A tryptophan on one strand of the target, a thioesterase from Mycobacteriaceae, lay at the heart of the site, with side chains from two loops of the starting nanobody gathered around it.

Target sequence: MVSGIDLAAMLHDAANDLVAELFGAADLNSLAKLVIRPVLRGISAVFDAPLTPGTPVIVGATLESLSRRSFELRTGAWMAQTRELVAHGGAAFVVVDAKSRKAVAVPENVTDALRRLRPALSASAKTSDNQ

Starting nanobody sequence: EVQLVESGGGLVEAGGSLRLSCVASGLISSIDSMAWFRQVPGQEREFVSHILVAFDDTYYADSVKGRFTISRDNAKNAMYLQMNELKPDDTAVYYCAATSGWSRFLTKPESYGFWGQGTQVTVSS

Co-folded model of the target and the binder:
């Protein structure tokens, strides 16, 4: 059986791939060099079904919530053939300015891209002032 | 609350094509997966196709793979099913379905909380 650690890594890899894409970085190494960059605050994983090694999976991430200076992604993994949920989780990020070391607003291009993933997330949901 | 409205059903000759539409309204921000199911009277609803909204990940029942194409238009909050090379066995009422959150079983009707009224597709031989 695929271990819980391996399942959690699959979920988190999907979140990291999305975050790198949102910030215009090729990978995590490039992401870490940006002046305005996301910093991981927490991850979670829930294991919904056992997975036999070699079973093809679909893994992905989408927007869970968006605040002025932070966002959360929701992750999921499904068996490709049966479409049964294997695991799900989340990743929480705060956007920081590397020079000042302070939390800053999520860049507008990033918030626009996140809203395109979930187009019904309205402007009225965007202004949670959780500084 | 999500409302789904299907359209585009009708009568077509075998080998022909139809395009079904499903327009979503209401709290559409909660939708994570959308699907098409079909039902012949006296039988259970049969899975046709689904899409994971954020990933544009599509999946098809074997009976329709290569003939049907599911797609979305996010600007219109619409889902489409392009049905080509139609066969008499494709005759059914087609339902649009949607759910919020990550569904346990994306091919099962029990996983979907919102349903349209259905649109009839009839394929004559």
């Amino acid at each position: 059986m695929v271990s819980g650690i391996d399942l959690a890594a699959m979920l988190h890899d999907a979140a990291n791939d999305l975050v790198a894409e949102l910030f215009g970085a090729a990978d995590l190494n490039s992401l870490a060099k940006l002046v305005i960059r996301p910093v991981l605050r927490g991850i979670s994983a829930v294991f919904d079904a056992p997975l036999t090694p070699g079973t093809p999976v679909i893994v992905g991430a989408t927007l869970e919530s968006l605040s002025r200076r932070s966002f959360e992604l929701r992750t999921g993994a499904w068996m490709a053939q049966t479409r049964e949920l294997v695991a799900h989780g989340g990743a929480a990020f705060v956007v920081v300015d590397a020079k000042s070391r302070k939390a800053v607003a999520v860049p507008e291009n990033v918030t626009d891209a996140l809203r395109r993933l979930r187009p019904a997330l309205s402007a009225s949901a965007k202004t949670s002032d959780n500084q | 609350e999500v409302q789904l409205v299907e359209s585009g059903g009708g009568l077509v000759e075998a080998g022909g094509s139809l395009r079904l539409s499903c327009v979503a309204s209401g709290l559409i921000s909660s939708i994570d997966s959308m699907a098409w199911f079909r039902q012949v009277p006296g039988q259970e609803r049969e899975f046709v196709s689904h899409i994971l909204v954020a990933f544009d990940d599509t999946y098809y029942a074997d009976s329709v793979k290569g003939r049907f194409t599911i797609s979305r238009d996010n600007a219109k909050n619409a889902m489409y099913l392009q049905m080509n090379e139609l066969k008499p066995d494709d005759t059914a009422v087609y339902y649009c379905a949607a759910t919020s959150g990550w569904s346990r079983f994306l091919t099962k009707p029990e996983s979907y909380g919102f349903w349209g009224q259905g649109t009839q597709v009839t394929v004559s031989s």

All structures and shifts in binding described here were computed, and none was checked by experiment. Numbering runs sequentially along each chain, not by an antibody scheme, and residues belong to the binder unless marked as the target's.

At the start, Leu52, Trp102 and Leu106 surrounded that tryptophan, target Trp78. Asp57 formed a salt bridge with target Arg83, and Asp32 paired with target Arg74 and Arg118. Each variant was made from the best design so far, the incumbent.

## Variant 1

The variant with Ser30 to Asn and Leu52 to Phe behaved in the prediction as an improved binder. In CDR1, position 30 only grazed target Arg118, before and after. In CDR2, Phe52 kept the leucine's contact with target Trp78, where an aromatic ring may fit better. Ala54 also reached target Leu117, while His50 left target Arg83. Neither change could be credited alone, and both were carried forward.

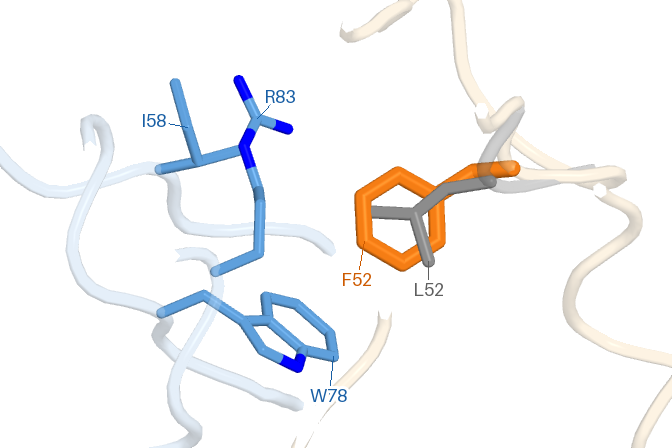
Leu52 to Phe beside target Ile58, Trp78 and Arg83, with the old side chain gray, the new one orange and target residues blue. Here and below, any dashes link polar atoms that lie close in one sampled model; only those that persist from model to model count as bonds in the text.

## Variant 2

The predicted affinity conferred by Ser111 to Gly exceeded that of the incumbent. Neither residue at this CDR3 position touched the target steadily, so any effect was presumably indirect. Elsewhere, framework Asn74 and Asn77 gained hydrogen bonds to the backbone of target Ala120. The glycine was kept.

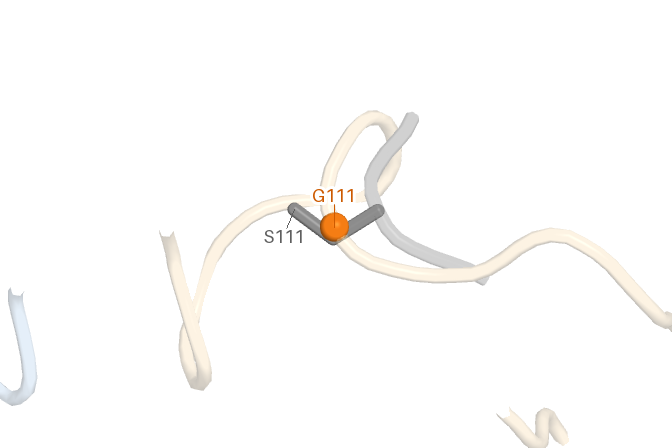
Ser111 to Gly, with no target residue near enough to draw.

## Variant 3

Our model estimated that Phe55 to Trp with Leu106 to Tyr greatly diminished binding. Phe55 had rested on target Gly60, while Leu106 lay against target Trp78 and shared a backbone hydrogen bond with target Arg83. No reliable pose emerged. The larger rings may have crowded these close contacts.

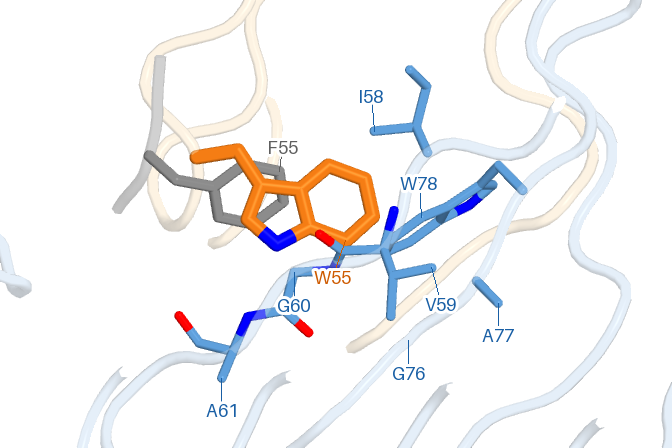
Phe55 to Trp, overlaid on the earlier pose, near target Gly60, Ala61 and Trp78.

## Variant 4

What Trp102 to Asn and Thr107 to Asn did to modelled binding was weaken it severely. In CDR3, Trp102 had spread across target Thr62, Arg74, Thr75, Gly76 and Trp78, and Thr107 had leaned on target Arg83. The variant could not be placed with confidence. Losing the broad indole surface was a plausible cause, though it was not tested alone.

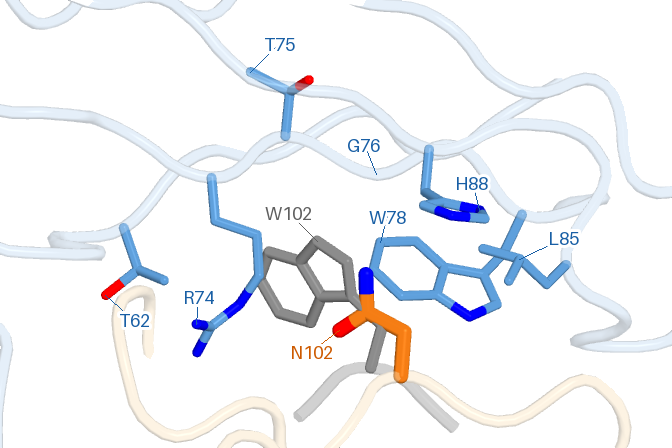
Trp102 to Asn, overlaid on the earlier pose, among target Thr62, Arg74, Thr75 and Trp78.

## Variant 5

After Asn30 to Gly and Phe55 to Tyr, the binder showed a large predicted loss in affinity relative to the incumbent. Asn30 had only brushed target Arg74 and Arg118, whereas Phe55 sat against target Gly60. An added hydroxyl might fit poorly there, or glycine might loosen CDR1, but no dependable pose was available to check either idea.

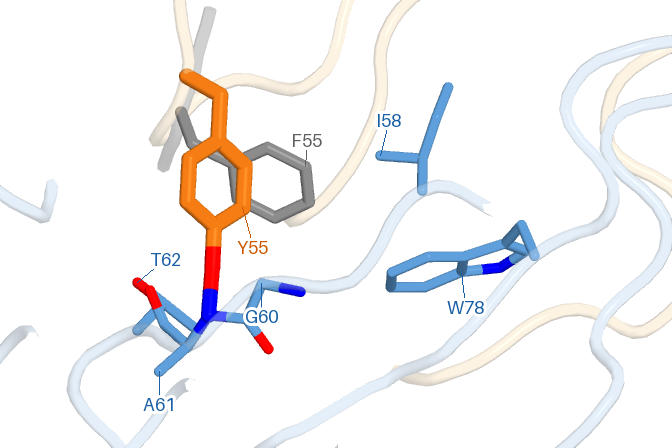
Phe55 to Tyr near target Ile58, Gly60 and Trp78.

## Variant 6

Asp57 to Trp with Leu106 to Glu was, by computation, likely a setback. Trp57 in CDR2 covered target Ile58, Val59, Gly60 and Trp78 but gave up the salt bridge to target Arg83. Glu106 scarcely reached target Trp78 and Arg83, which the leucine had held. The new packing apparently did not repay the lost charge pair and nonpolar contact.

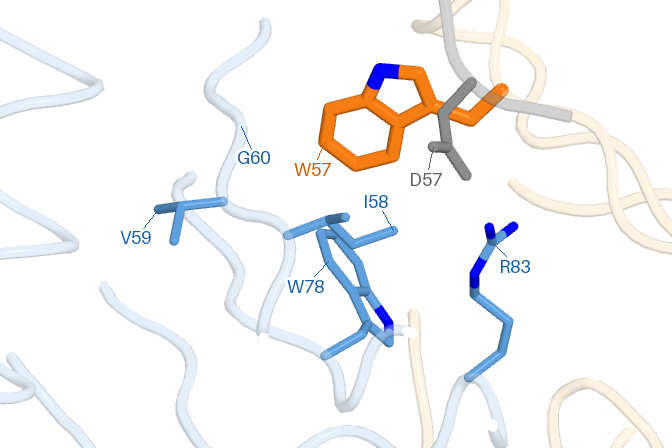
Asp57 to Trp beside target Ile58, Trp78 and Arg83.

## Variant 7

The variant with Ile28 to Leu and Arg104 to Gly behaved in the model as a badly compromised binder. Position 28 moved from target Pro119 and Leu121 to target Ala120, the pose shifted, and Asn74 lost its backbone hydrogen bond. Gly104 kept the backbone bond to target Leu85. Either altered branching in CDR1 or a more flexible CDR3 could have been responsible.

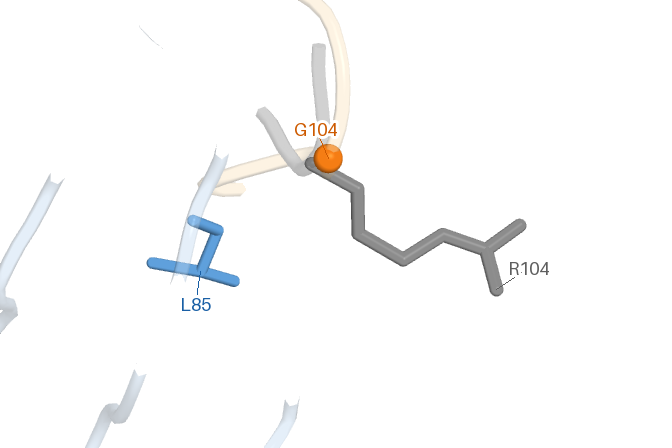
Arg104 to Gly beside target Leu85.

## Variant 8

The computed affinity conferred by Arg104 to Lys roughly equalled that of the incumbent. Lysine preserved the positive charge and the backbone hydrogen bond with target Leu85, suggesting that arginine's particular head group mattered little. The incumbent stayed, with Arg104.

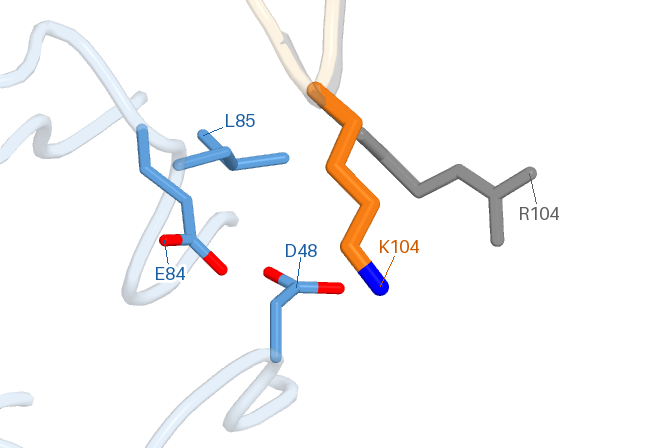
Arg104 to Lys near target Asp48, Glu84 and Leu85.

## Variant 9

Our model estimated that Asp32 to Val with Tyr59 to Gln sharply diminished binding. Asp32 had formed a salt bridge with target Arg74. Tyr59 had bonded to the backbone of target Gln81 and lain against target Arg83. The variant had no trustworthy pose, and removing either the charge or the ring might explain the loss.

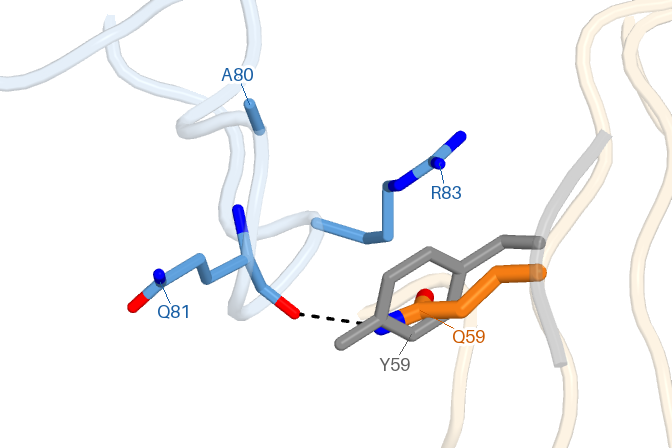
Tyr59 to Gln near target Ala80, Gln81 and Arg83.

## Variant 10

What Ser103 to Arg and Thr107 to Leu did to predicted binding was weaken it greatly. Ser103 had made a backbone hydrogen bond to target Trp78, but the arginine merely skimmed that residue and target Leu85. Leu107 touched target Thr82 as well as Arg83, yet neighbouring Leu106 lost its backbone bond to the latter. The extra bulk may have unseated CDR3.

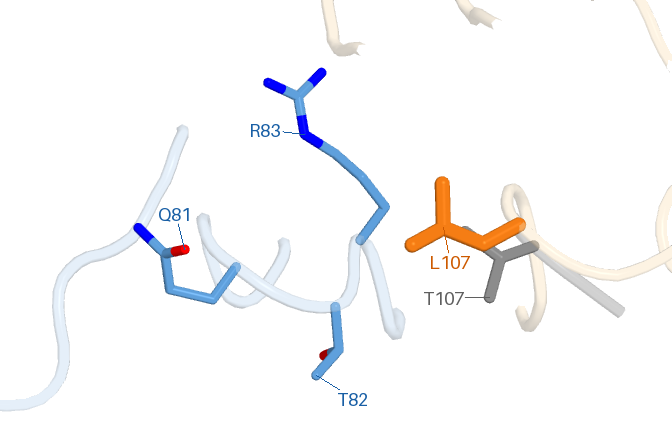
Thr107 to Leu beside target Gln81, Thr82 and Arg83.

## Variant 11

After Ile28 to Arg and Asn30 to Trp, the binder showed a predicted gain in affinity over the incumbent. Arg28 gave up the isoleucine's hold on target Pro119 and Leu121 and found no steady partner. Trp30, however, settled on target Arg118 and Ala120, where asparagine had made only glancing contact with arginines. An indole suits the flat, charged end of an arginine, which may have helped. Framework Val2 and Ala24 also met target Leu121, and Val23 met target Ala125. Both changes were carried forward.

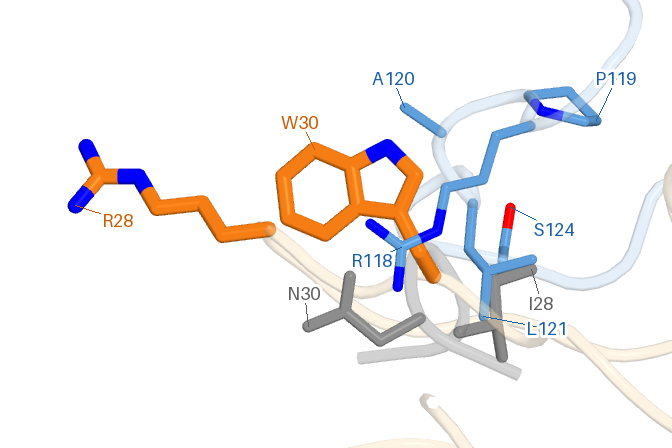
Asn30 to Trp and Ile28 to Arg near target Arg118, Pro119, Ala120 and Leu121.

## Variant 12

Ile31 to Glu with Phe52 to Tyr was likely a major setback, according to the prediction. Ile31 had lain against target Leu121, and Phe52 against target Trp78. No convincing pose was found. Both changes brought polar groups into nonpolar contacts, where shedding water could be costly.

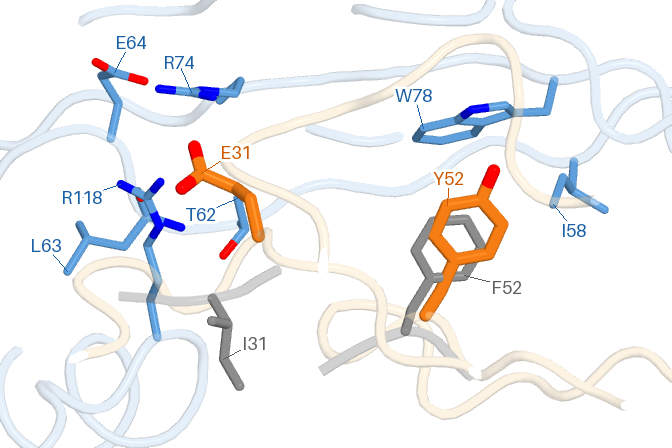
Phe52 to Tyr and Ile31 to Glu, overlaid on the earlier pose, near target Ile58, Arg74, Trp78 and Arg118.

## Variant 13

The Asp32 to Ile variant behaved in the prediction as a severely compromised binder. The salt bridge, by now with target Arg118, gave way to packing against target Trp78. The pose moved, and framework contacts with target Leu121 and Ala125 were lost. This single change suggested that the acid helped hold CDR1 in register.

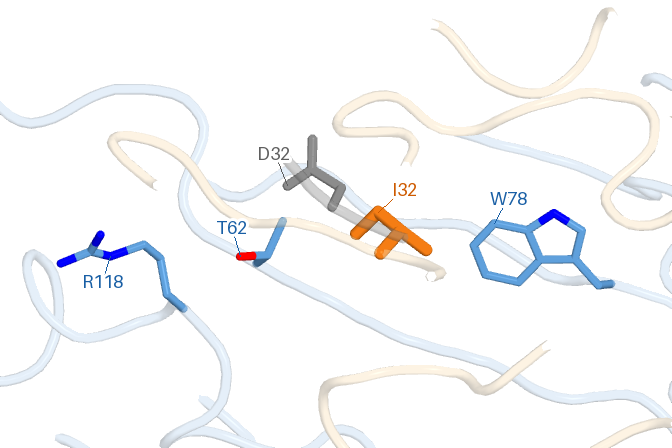
Asp32 to Ile near target Thr62, Trp78 and Arg118.

## Variant 14

The expected affinity conferred by Gly26 to Arg and Asp32 to Met trailed far behind that of the incumbent. Gly26 had shared a backbone hydrogen bond with target Ser122, and Asp32 had paired with target Arg118. The pose became uncertain. The result again fitted a need for the acid, although a bulky residue at 26 could also have hurt.

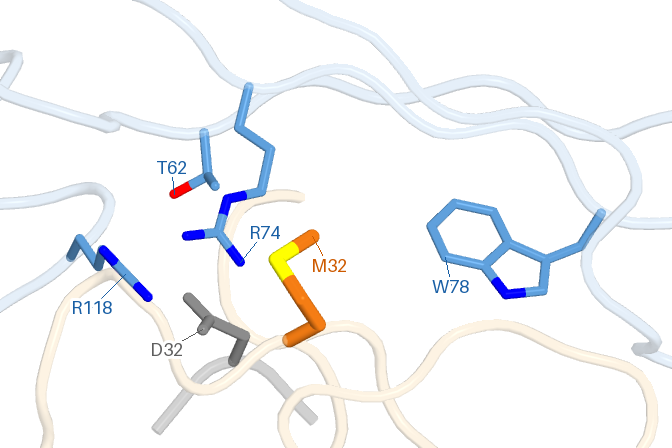
Asp32 to Met, overlaid on the earlier pose, near target Arg74, Trp78 and Arg118.

## Variant 15

Our model estimated that Arg28 to Thr with Trp30 to Ser strongly diminished binding. Thr28 made only faint contact with target Ala120, and Ser30 hardly reached target Arg118. Framework packing on target Leu121 and Ala125 fell away. Since Arg28 had no steady partner, the missing indole seemed the likelier cause, but the changes were not separated.

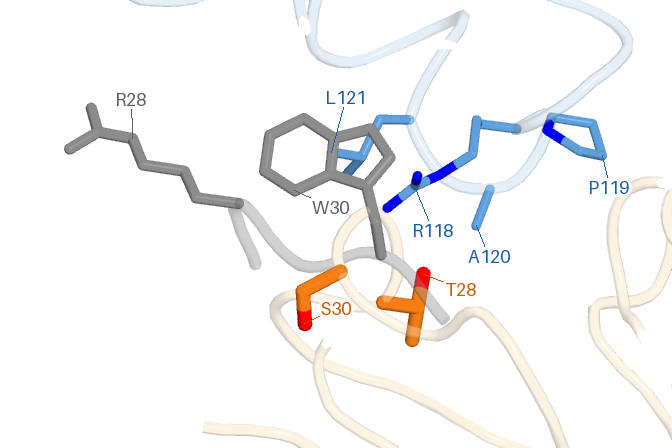
Trp30 to Ser and Arg28 to Thr beside target Arg118, Pro119, Ala120 and Leu121.

## Variant 16

What Phe52 to Leu did to computed binding was weaken it by a wide margin. The restored leucine still touched target Trp78, but Val23, Ala24 and Leu27 lost contacts with the target's C-terminal loop. This reversal isolated a preference for phenylalanine in this incumbent. The local contacts did not explain its size, though the ring may have steadied the whole pose.

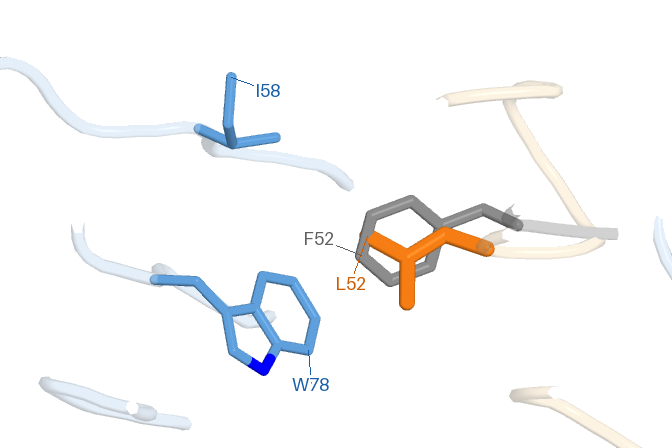
Phe52 to Leu beside target Ile58 and Trp78.

## Variant 17

After Asp57 to Ser, the binder showed a large modelled loss in affinity relative to the incumbent. Serine hydrogen-bonded to target Arg83 but lacked the salt bridge and the contact with target Ile58. Farther off, Asp32 lost its pairing with target Arg118. A neutral hydrogen bond appeared to be a poor substitute for charge.

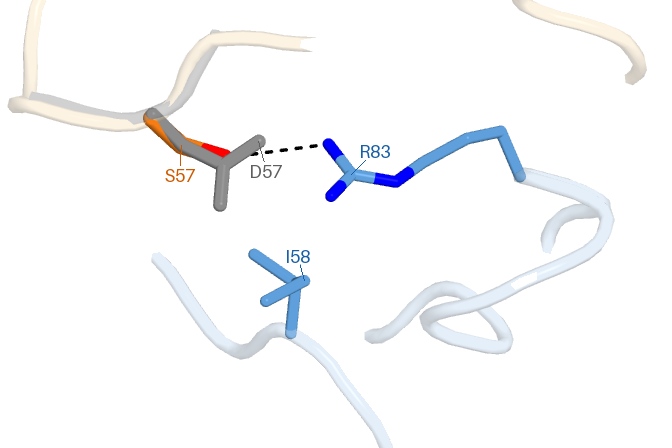
Asp57 to Ser beside target Ile58 and Arg83.

## The design and the site

The best design overall was variant 11, predicted to bind far better than the start and with a confidently modelled interface. It differed from the start by Ile28 to Arg, Ser30 to Trp, Leu52 to Phe and Ser111 to Gly.

Final sequence: EVQLVESGGGLVEAGGSLRLSCVASGLRSWIDSMAWFRQVPGQEREFVSHIFVAFDDTYYADSVKGRFTISRDNAKNAMYLQMNELKPDDTAVYYCAATSGWSRFLTKPEGYGFWGQGTQVTVSS

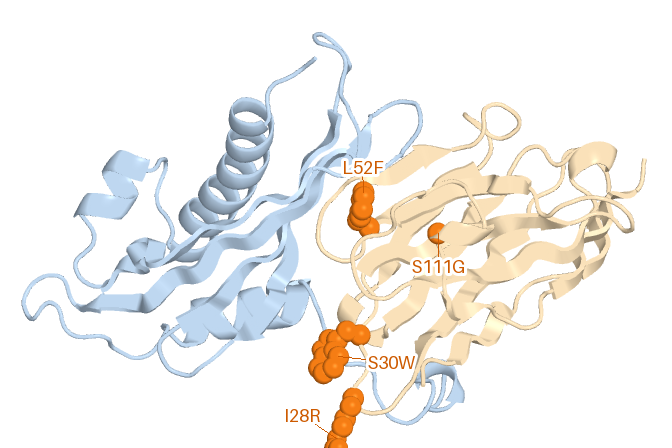
The whole final complex, with the target pale blue, the binder pale orange and side chains that differ from the start as orange spheres.

The predictions favored a nonpolar, largely aromatic cluster around target Trp78, flanked by acids facing the target's arginines. Single changes supported Phe52 against target Trp78, Asp32 opposite target Arg118 and Asp57 opposite target Arg83. Phe55, Trp102 and Leu106 completed the cluster, with Tyr59 and Thr107 on target Arg83, although these were changed only in pairs.

Along the target's C-terminal loop, the predictions favored a large aromatic at 30, introduced together with Arg28. Glycine was preferred to serine at 111, and position 104 accepted either arginine or lysine. They argued against neutralizing either acid or shrinking Phe52. With less certainty about the individual causes, they also argued against replacing Trp30 or Trp102 with small residues, adding polar groups to the nonpolar contacts, and crowding positions 55, 103, 106 and 107 with larger side chains.